# Interface changes in a minibinder against an HTH arsR-type domain-containing protein

The target was an HTH arsR-type domain-containing protein from Chloroflexota.

Target sequence: MSSPIIKLSELLTCMSQPARIQILLGIGTQEACVCHLEAALGMSQASISQHLMILRKSNLVVTRRDGRHIFYSLGKPALLDVYKLVAITYGIDLNGLENLTFTPIPDCPCPQCNIEADQK

Starting binder sequence: PSEENIMLSLAIFAAAVVEDLSEKEVEELADEVAEEAFPDDPEAQERFKRLHRRLAAELFRMVRRRRGASQ

Here is the predicted structure of the unmutated complex.
């Protein structure tokens, strides 16, 4: 029988990296492409893609292909509640860090940003 | 000390989410973790499990709120 503490340690290592926390919280309950996350988080596209690959291998994000775009979402949205429980326990304010995909970003080329801006 | 126990409990919840564990499976995992972390100290095991159940109640409330009342 494998050690449950070792398995928990590996999961926490994946979840605790600051960039991956930003990505997961930023996606939130919606979905995002890499270019949206780049614009929203100020991280390079290469860095975001590398972190998303790690998150996908750990089953923390899933993908949906729409033409040439790949959209990432949380495979288990309840993971957000785990982060919120951590924040409540330690008195950490997560305001401004969650669900960054709801707001269209100027100059973001993804269809998500252009579609909502044009329909008004 | 207690911060490490909180982190260990939170890790159990993260695993429960990722592995889609039932409430019973989560409780069994918490028992195994308590025995591994405090092998010679049944009082420490019970303190950990009590903390874990308190955090679980809070997590369940959050999950229920996010899912809303639509059934």
């Amino acid at each position: 029988m494998s050690s449950p503490i070792i398995k928990l340690s590996e999961l926490l290592t994946c979840m605790s990296q600051p960039a991956r926390i930003q990505i997961l919280l930023g996606i939130g309950t919606q979905e995002a492409c890499v270019c949206h996350l780049e614009a929203a988080l100020g991280m390079s596209q290469a860095s975001i893609s590398q972190h998303l690959m790690i998150l996908r291998k750990s089953n923390l994000v899933v993908t949906r292909r729409d033409g040439r775009h790949i959209f990432y979402s949380l495979g288990k949205p309840a993971l957000l509640d785990v982060y919120k429980l951590v924040a409540i326990t330690y008195g950490i304010d997560l305001n401004g860090l969650e669900n960054l995909t709801f707001t269209p970003i100027p100059d973001c080329p993804c269809p998500q940003c252009n579609i909502e801006a044009d329909q008004k | 000390p207690s911060e490490e126990n909180i982190m260990l409990s939170l890790a159990i919840f993260a695993a429960a989410v990722v592995e889609d564990l039932s409430e019973k499976e989560v409780e069994e995992l918490a028992d195994e973790v308590a025995e591994e972390a405090f092998p010679d100290d049944p009082e420490a095991q019970e303190r950990f499990k009590r903390l874990h159940r308190r955090l679980a109640a809070e997590l369940f409330r959050m999950v229920r709120r996010r899912r809303g009342a639509s059934q």

All structures and effects of sequence changes came from computational prediction, not from measurement.

## Helix 3 and the middle of helix 1

The first variant combined L55I and R66Y in binder helix 3. L55 had rested against target L85, while R66 had touched target P77 and formed a salt bridge with target D81. Predicted recognition of the target was poorer than in the starting design, which remained the current lead. No reliable binding arrangement emerged. Tyrosine cannot preserve the salt bridge, but either swap could have been responsible.

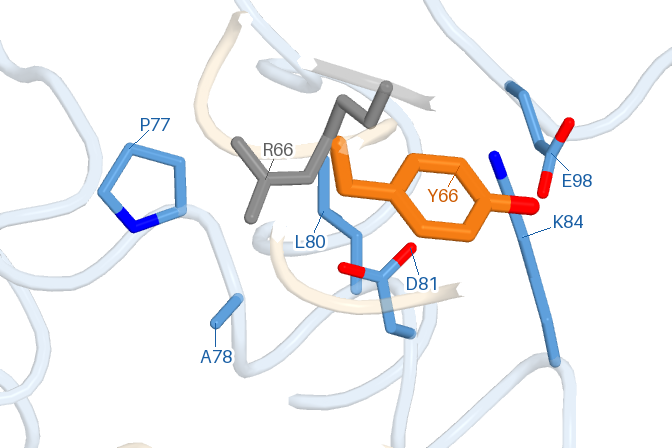
R66Y laid onto the earlier pose near target P77, D81 and K84, with the old side chain gray, the new one orange and target residues blue. The close-ups each come from a single predicted structure, whose polar contacts are dashed; a bond that most other predictions lack is treated as absent in the text.

A11R replaced a helix 1 alanine that lay against target L8 and L12. The swap appeared to lower predicted affinity and was dropped. The binder could not be placed with confidence, perhaps because a long, charged side chain fitted poorly against two leucines.

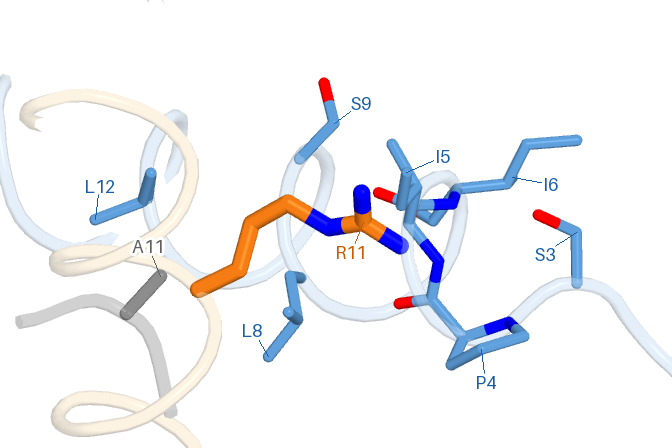
A11R overlaid on the earlier pose near target I5, L8 and L12.

E58Y changed a helix 3 glutamate that contacted target L85. This variant was predicted to bind worse and was set aside. Its position on the target was uncertain, so contacts offered no explanation.

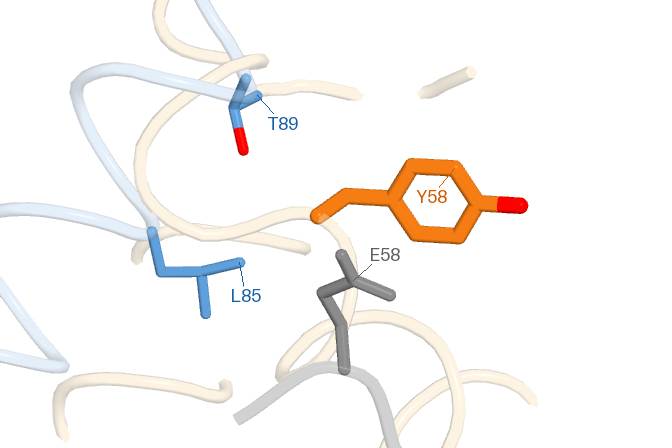
E58Y overlaid on the earlier pose beside target L85 and T89.

## The C-terminal parts of helices 1 and 3

V18M lengthened a helix 1 side chain that touched target L11. With this swap, the binder was expected to bind more tightly, and it became the current lead. Binder M18 retained that contact and also reached target N59, L60 and K76, suggesting that flexible methionine covered a surface beyond valine's reach. Elsewhere, binder D20 gained a salt bridge with target K76 and binder V33 met target I5, while binder R66 left target P77.

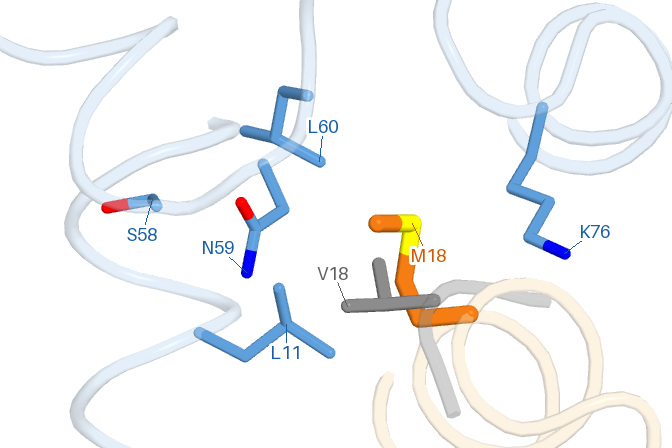
V18M among target L11, N59, L60 and K76.

A14Y and V17W were introduced together. Binder A14 had contacted target L11 and M15, and binder V17 had contacted target K76, A78 and L79. Predicted affinity sank far below that of the current lead, and neither swap was kept. No dependable complex was obtained. One or both aromatic rings may have crowded a closely fitting helix face.

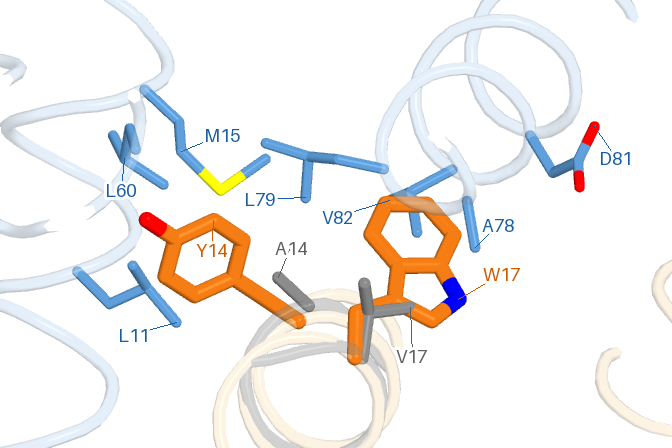
A14Y and V17W overlaid on the earlier pose near target L11, M15, A78 and L79.

M62V shortened a helix 3 residue that leaned on target L85. With valine in place, modelled binding fell sharply, so methionine stayed. The variant had no well-defined placement. Valine's shorter reach and weaker preference for helices were both plausible causes.

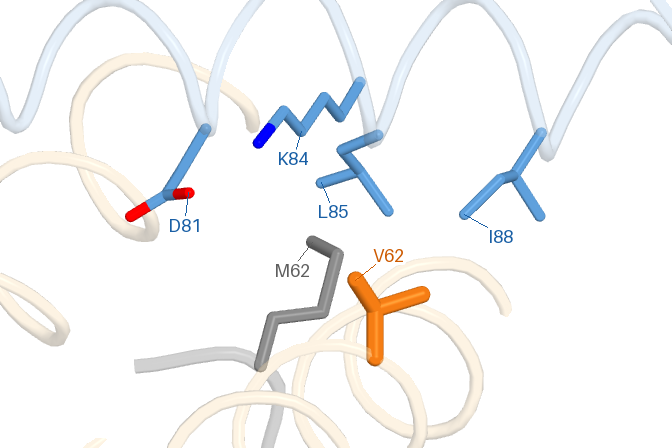
M62V near target D81, K84, L85 and I88.

## Helix 1 and its neighbouring helices

E4Q removed a negative charge from a binder position with no persistent target contact. Predicted recognition was about equal to that of the current lead, which was retained. Glutamine likewise found no stable partner, consistent with a position outside the interface. Binder M62 and R66 picked up target K84 and P77, respectively, while binder V33 lost target I5.

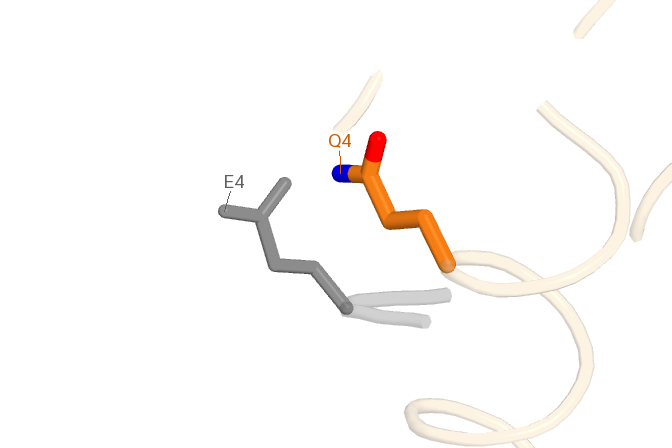
E4Q, with no target residue close enough to be drawn.

L8M was paired with L59V. Binder L8 had only grazed the target's own L8, and binder L59 had lain against target D81. The pair appeared to leave predicted affinity much lower and was discarded. The binding geometry was unresolved. Either swap might have disturbed the packing of the binder's helices or their fit to the target.

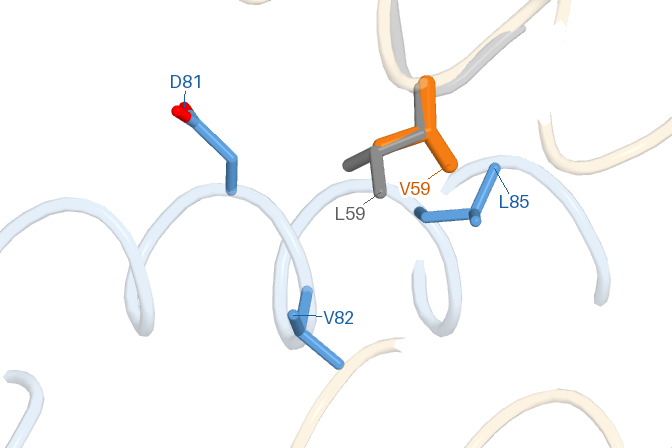
L59V overlaid on the earlier pose near target D81, V82 and L85.

A11G removed the binder methyl group facing target L8 and L12. This variant was predicted to bind better and became the current lead. Glycine only brushed the two leucines, and binder M62 gained contact with target K84. Together with the arginine result, this suggested that minimal bulk at position 11 let the helix settle more favorably, despite glycine's usual cost to helix stability.

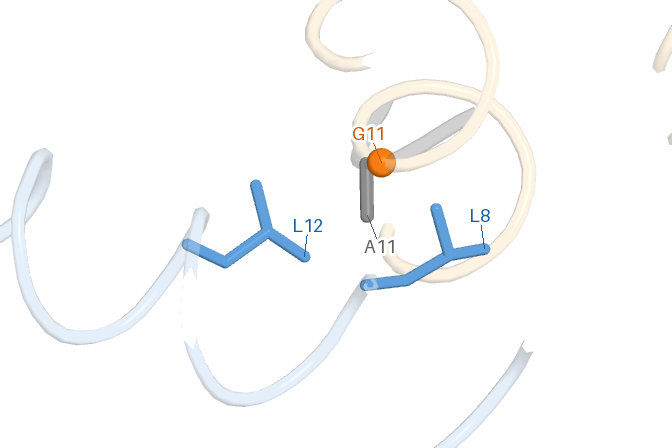
A11G facing target L8 and L12.

A15Y was combined with V33A in helix 2. Binder A15 had made marginal contact with target L8 and L11, and binder V33 had touched target I5. With both swaps, the binder was expected to bind more tightly, and both were carried forward. Binder Y15 spread across target P4, K7, L8 and L11, whereas A33 had no lasting target contact.

The interface also shifted: binder N5 gained packing and a backbone hydrogen bond with target Y90, binder I6 reached target I92, and binder L10 left target L85 and V86. The added aromatic surface may have helped, although the two swaps were not tested separately.

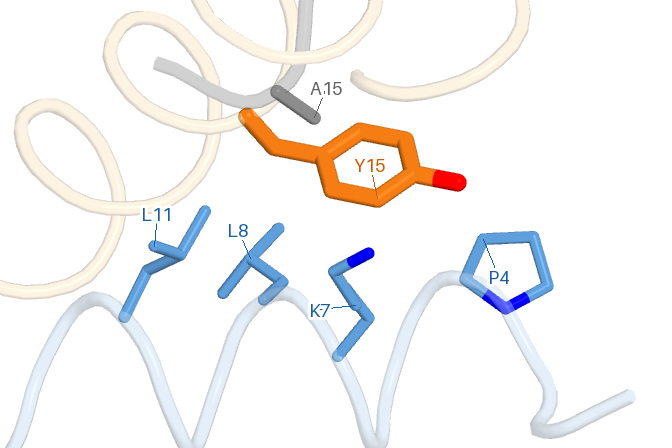
A15Y beside target P4, K7, L8 and L11.

## The surfaces facing target Y90 and L11

N5L replaced the binder asparagine that now packed and hydrogen-bonded with target Y90. Computed affinity dropped far below that of the current lead, and the swap was rejected. Leucine held no consistent target contact. Binder I6 also lost target I92, and binder M7 lost target L12 and S16, suggesting that asparagine helped position the start of helix 1.

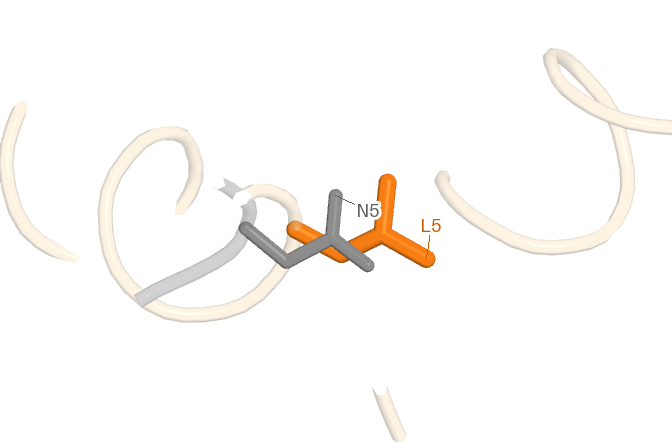
N5L, with the old binder laid onto the new pose and no target residue close enough to be drawn.

L10Y and Y15L were made together. Binder L10 had contacted target L12, M15, S16 and Y83, while binder Y15 had covered target P4, K7, L8 and L11. With these swaps in place, modelled binding fell steeply, and neither was retained. Binder Y10 instead lay against target L85 and V86 and hydrogen-bonded to target T89. Binder L15 kept only target L8 and L11, and binder N5 lost target Y90. The new hydrogen bond apparently could not offset the wider rearrangement.

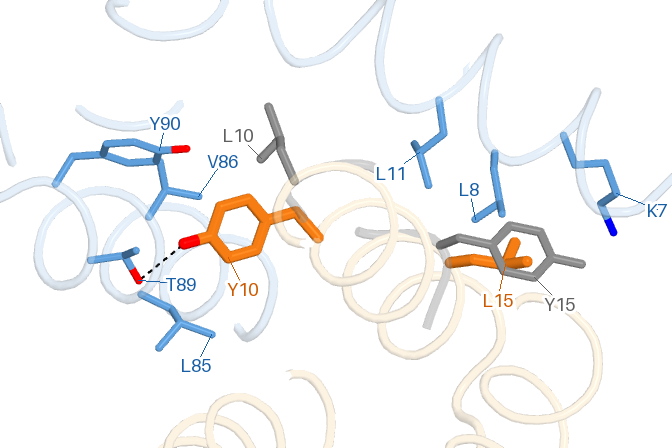
L10Y and Y15L with target L8, L11, L85, V86 and T89.

L51K introduced a charge in helix 3, where leucine had lightly touched target T89 and Y90. Predicted recognition was poorer than in the current lead, so leucine stayed. Lysine made no sustained target contact, and binder M7, L10 and Y15 lost target S16, M15 and L11, respectively. The leucine may therefore have supported helix 1 indirectly.

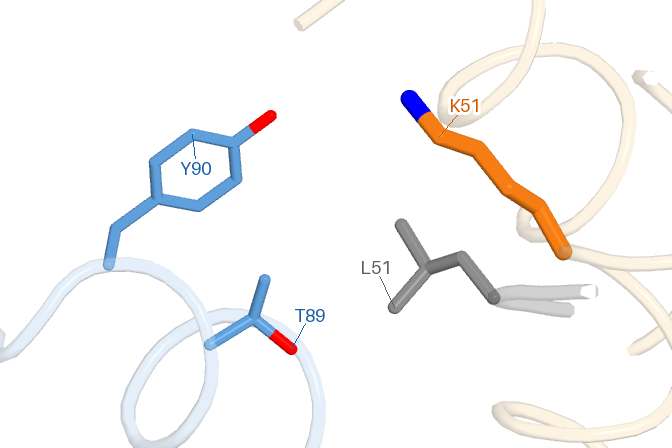
L51K near target T89 and Y90.

A14L and M18E altered the binder alanine touching target M15 and the methionine touching target L11, N59, L60, K76 and L79. The pair appeared to reduce predicted affinity greatly and was dropped. No trustworthy arrangement was found. Crowding at position 14, a charge among the target's leucines, or both could have accounted for the loss.

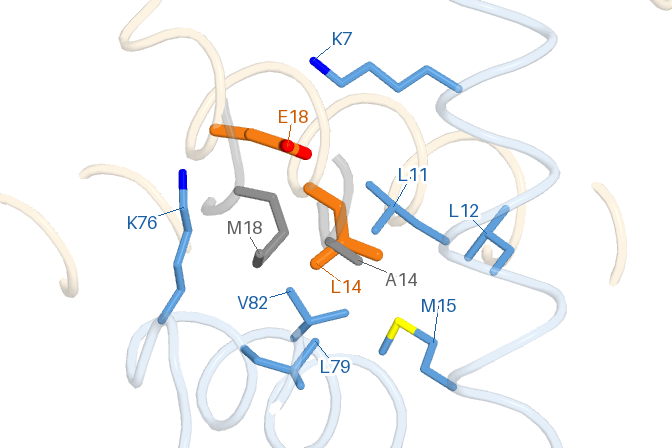
A14L and M18E overlaid on the earlier pose near target L11, M15, K76 and L79.

N5M again replaced the binder asparagine bonded to target Y90. This variant was predicted to bind far worse and was not kept. Methionine did not engage the target steadily, and binder I6 and M7 lost the same contacts as with N5L. Binder I6 met target T89 and binder L10 returned to target L85 and V86, as in the starting design. Both hydrophobic replacements thus seemed to undo the newer seating of helix 1.

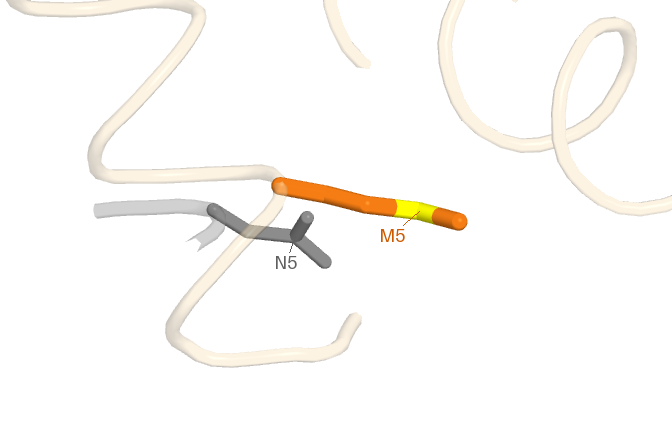
N5M, with the old binder laid onto the new pose and no target residue within drawing range.

## The periphery and the surface facing target V82

E4K was combined with A33V, which restored the original valine. Neither binder E4 nor A33 had maintained a target contact. With this pair, the binder was expected to bind more tightly, and it became the current lead. Binder K4 had no regular target partner and V33 only skimmed target L8, so the contacts did not explain the gain or assign it to either swap.

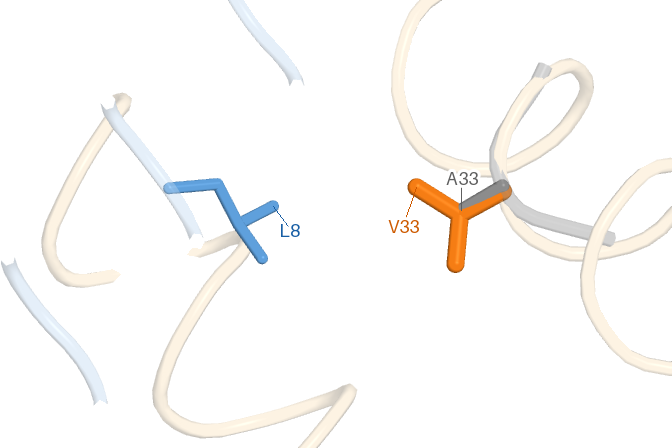
A33V near target L8.

F13Y added a hydroxyl to the binder ring lying against target V82 and L85. Predicted affinity stayed roughly level with that of the current lead, and phenylalanine was retained. Tyrosine touched the same residues, while binder V33 gained target P4. The shared ring probably supplied the useful packing.

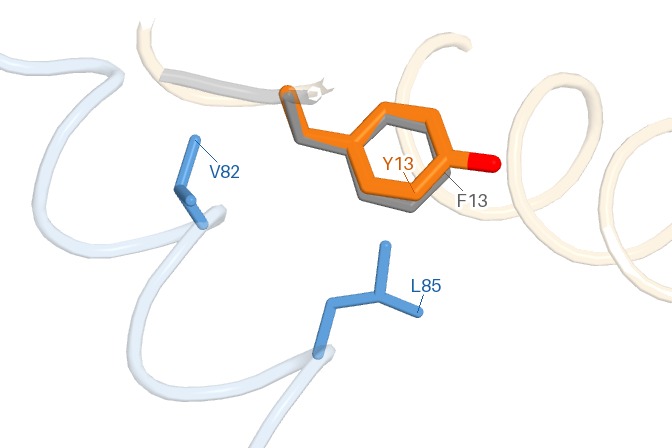
F13Y against target V82 and L85.

## The interface as a whole

The best design carried E4K, A11G, A15Y and V18M. It had a confidently modelled interface and was predicted to bind far better than the starting design.

Final binder sequence: PSEKNIMLSLGIFAYAVMEDLSEKEVEELADEVAEEAFPDDPEAQERFKRLHRRLAAELFRMVRRRRGASQ

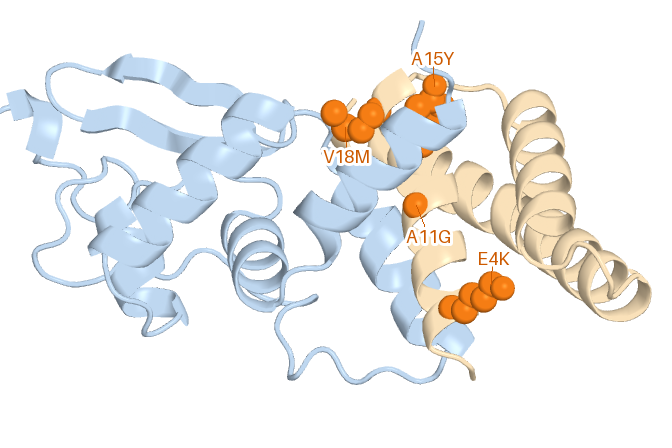
The final complex, with the target pale blue, the binder pale orange and side chains that differ from the start shown as orange spheres.

The predictions favored a largely hydrophobic helix 1 with side chains sized to the target's surface. Single swaps supported glycine at binder position 11 opposite target L8 and L12, methionine at 18 reaching toward target L60, and asparagine at 5 beside target Y90. Position 13 accepted phenylalanine or tyrosine. Paired swaps gave less direct support for binder L10, a small A14, a broad Y15 and a compact V17, and for K4 together with V33.

In the favored complex, binder L55, E58, L59 and M62 gathered around target L85, while binder D20 and R66 formed salt bridges with target K76 and D81, respectively. The predictions argued against arginine at binder position 11, leucine or methionine at 5, lysine at 51, tyrosine at 58 and valine at 62. More tentatively, they disfavored added bulk at 10, 14 or 17, an acid at 18, and loss of the arginine at 66.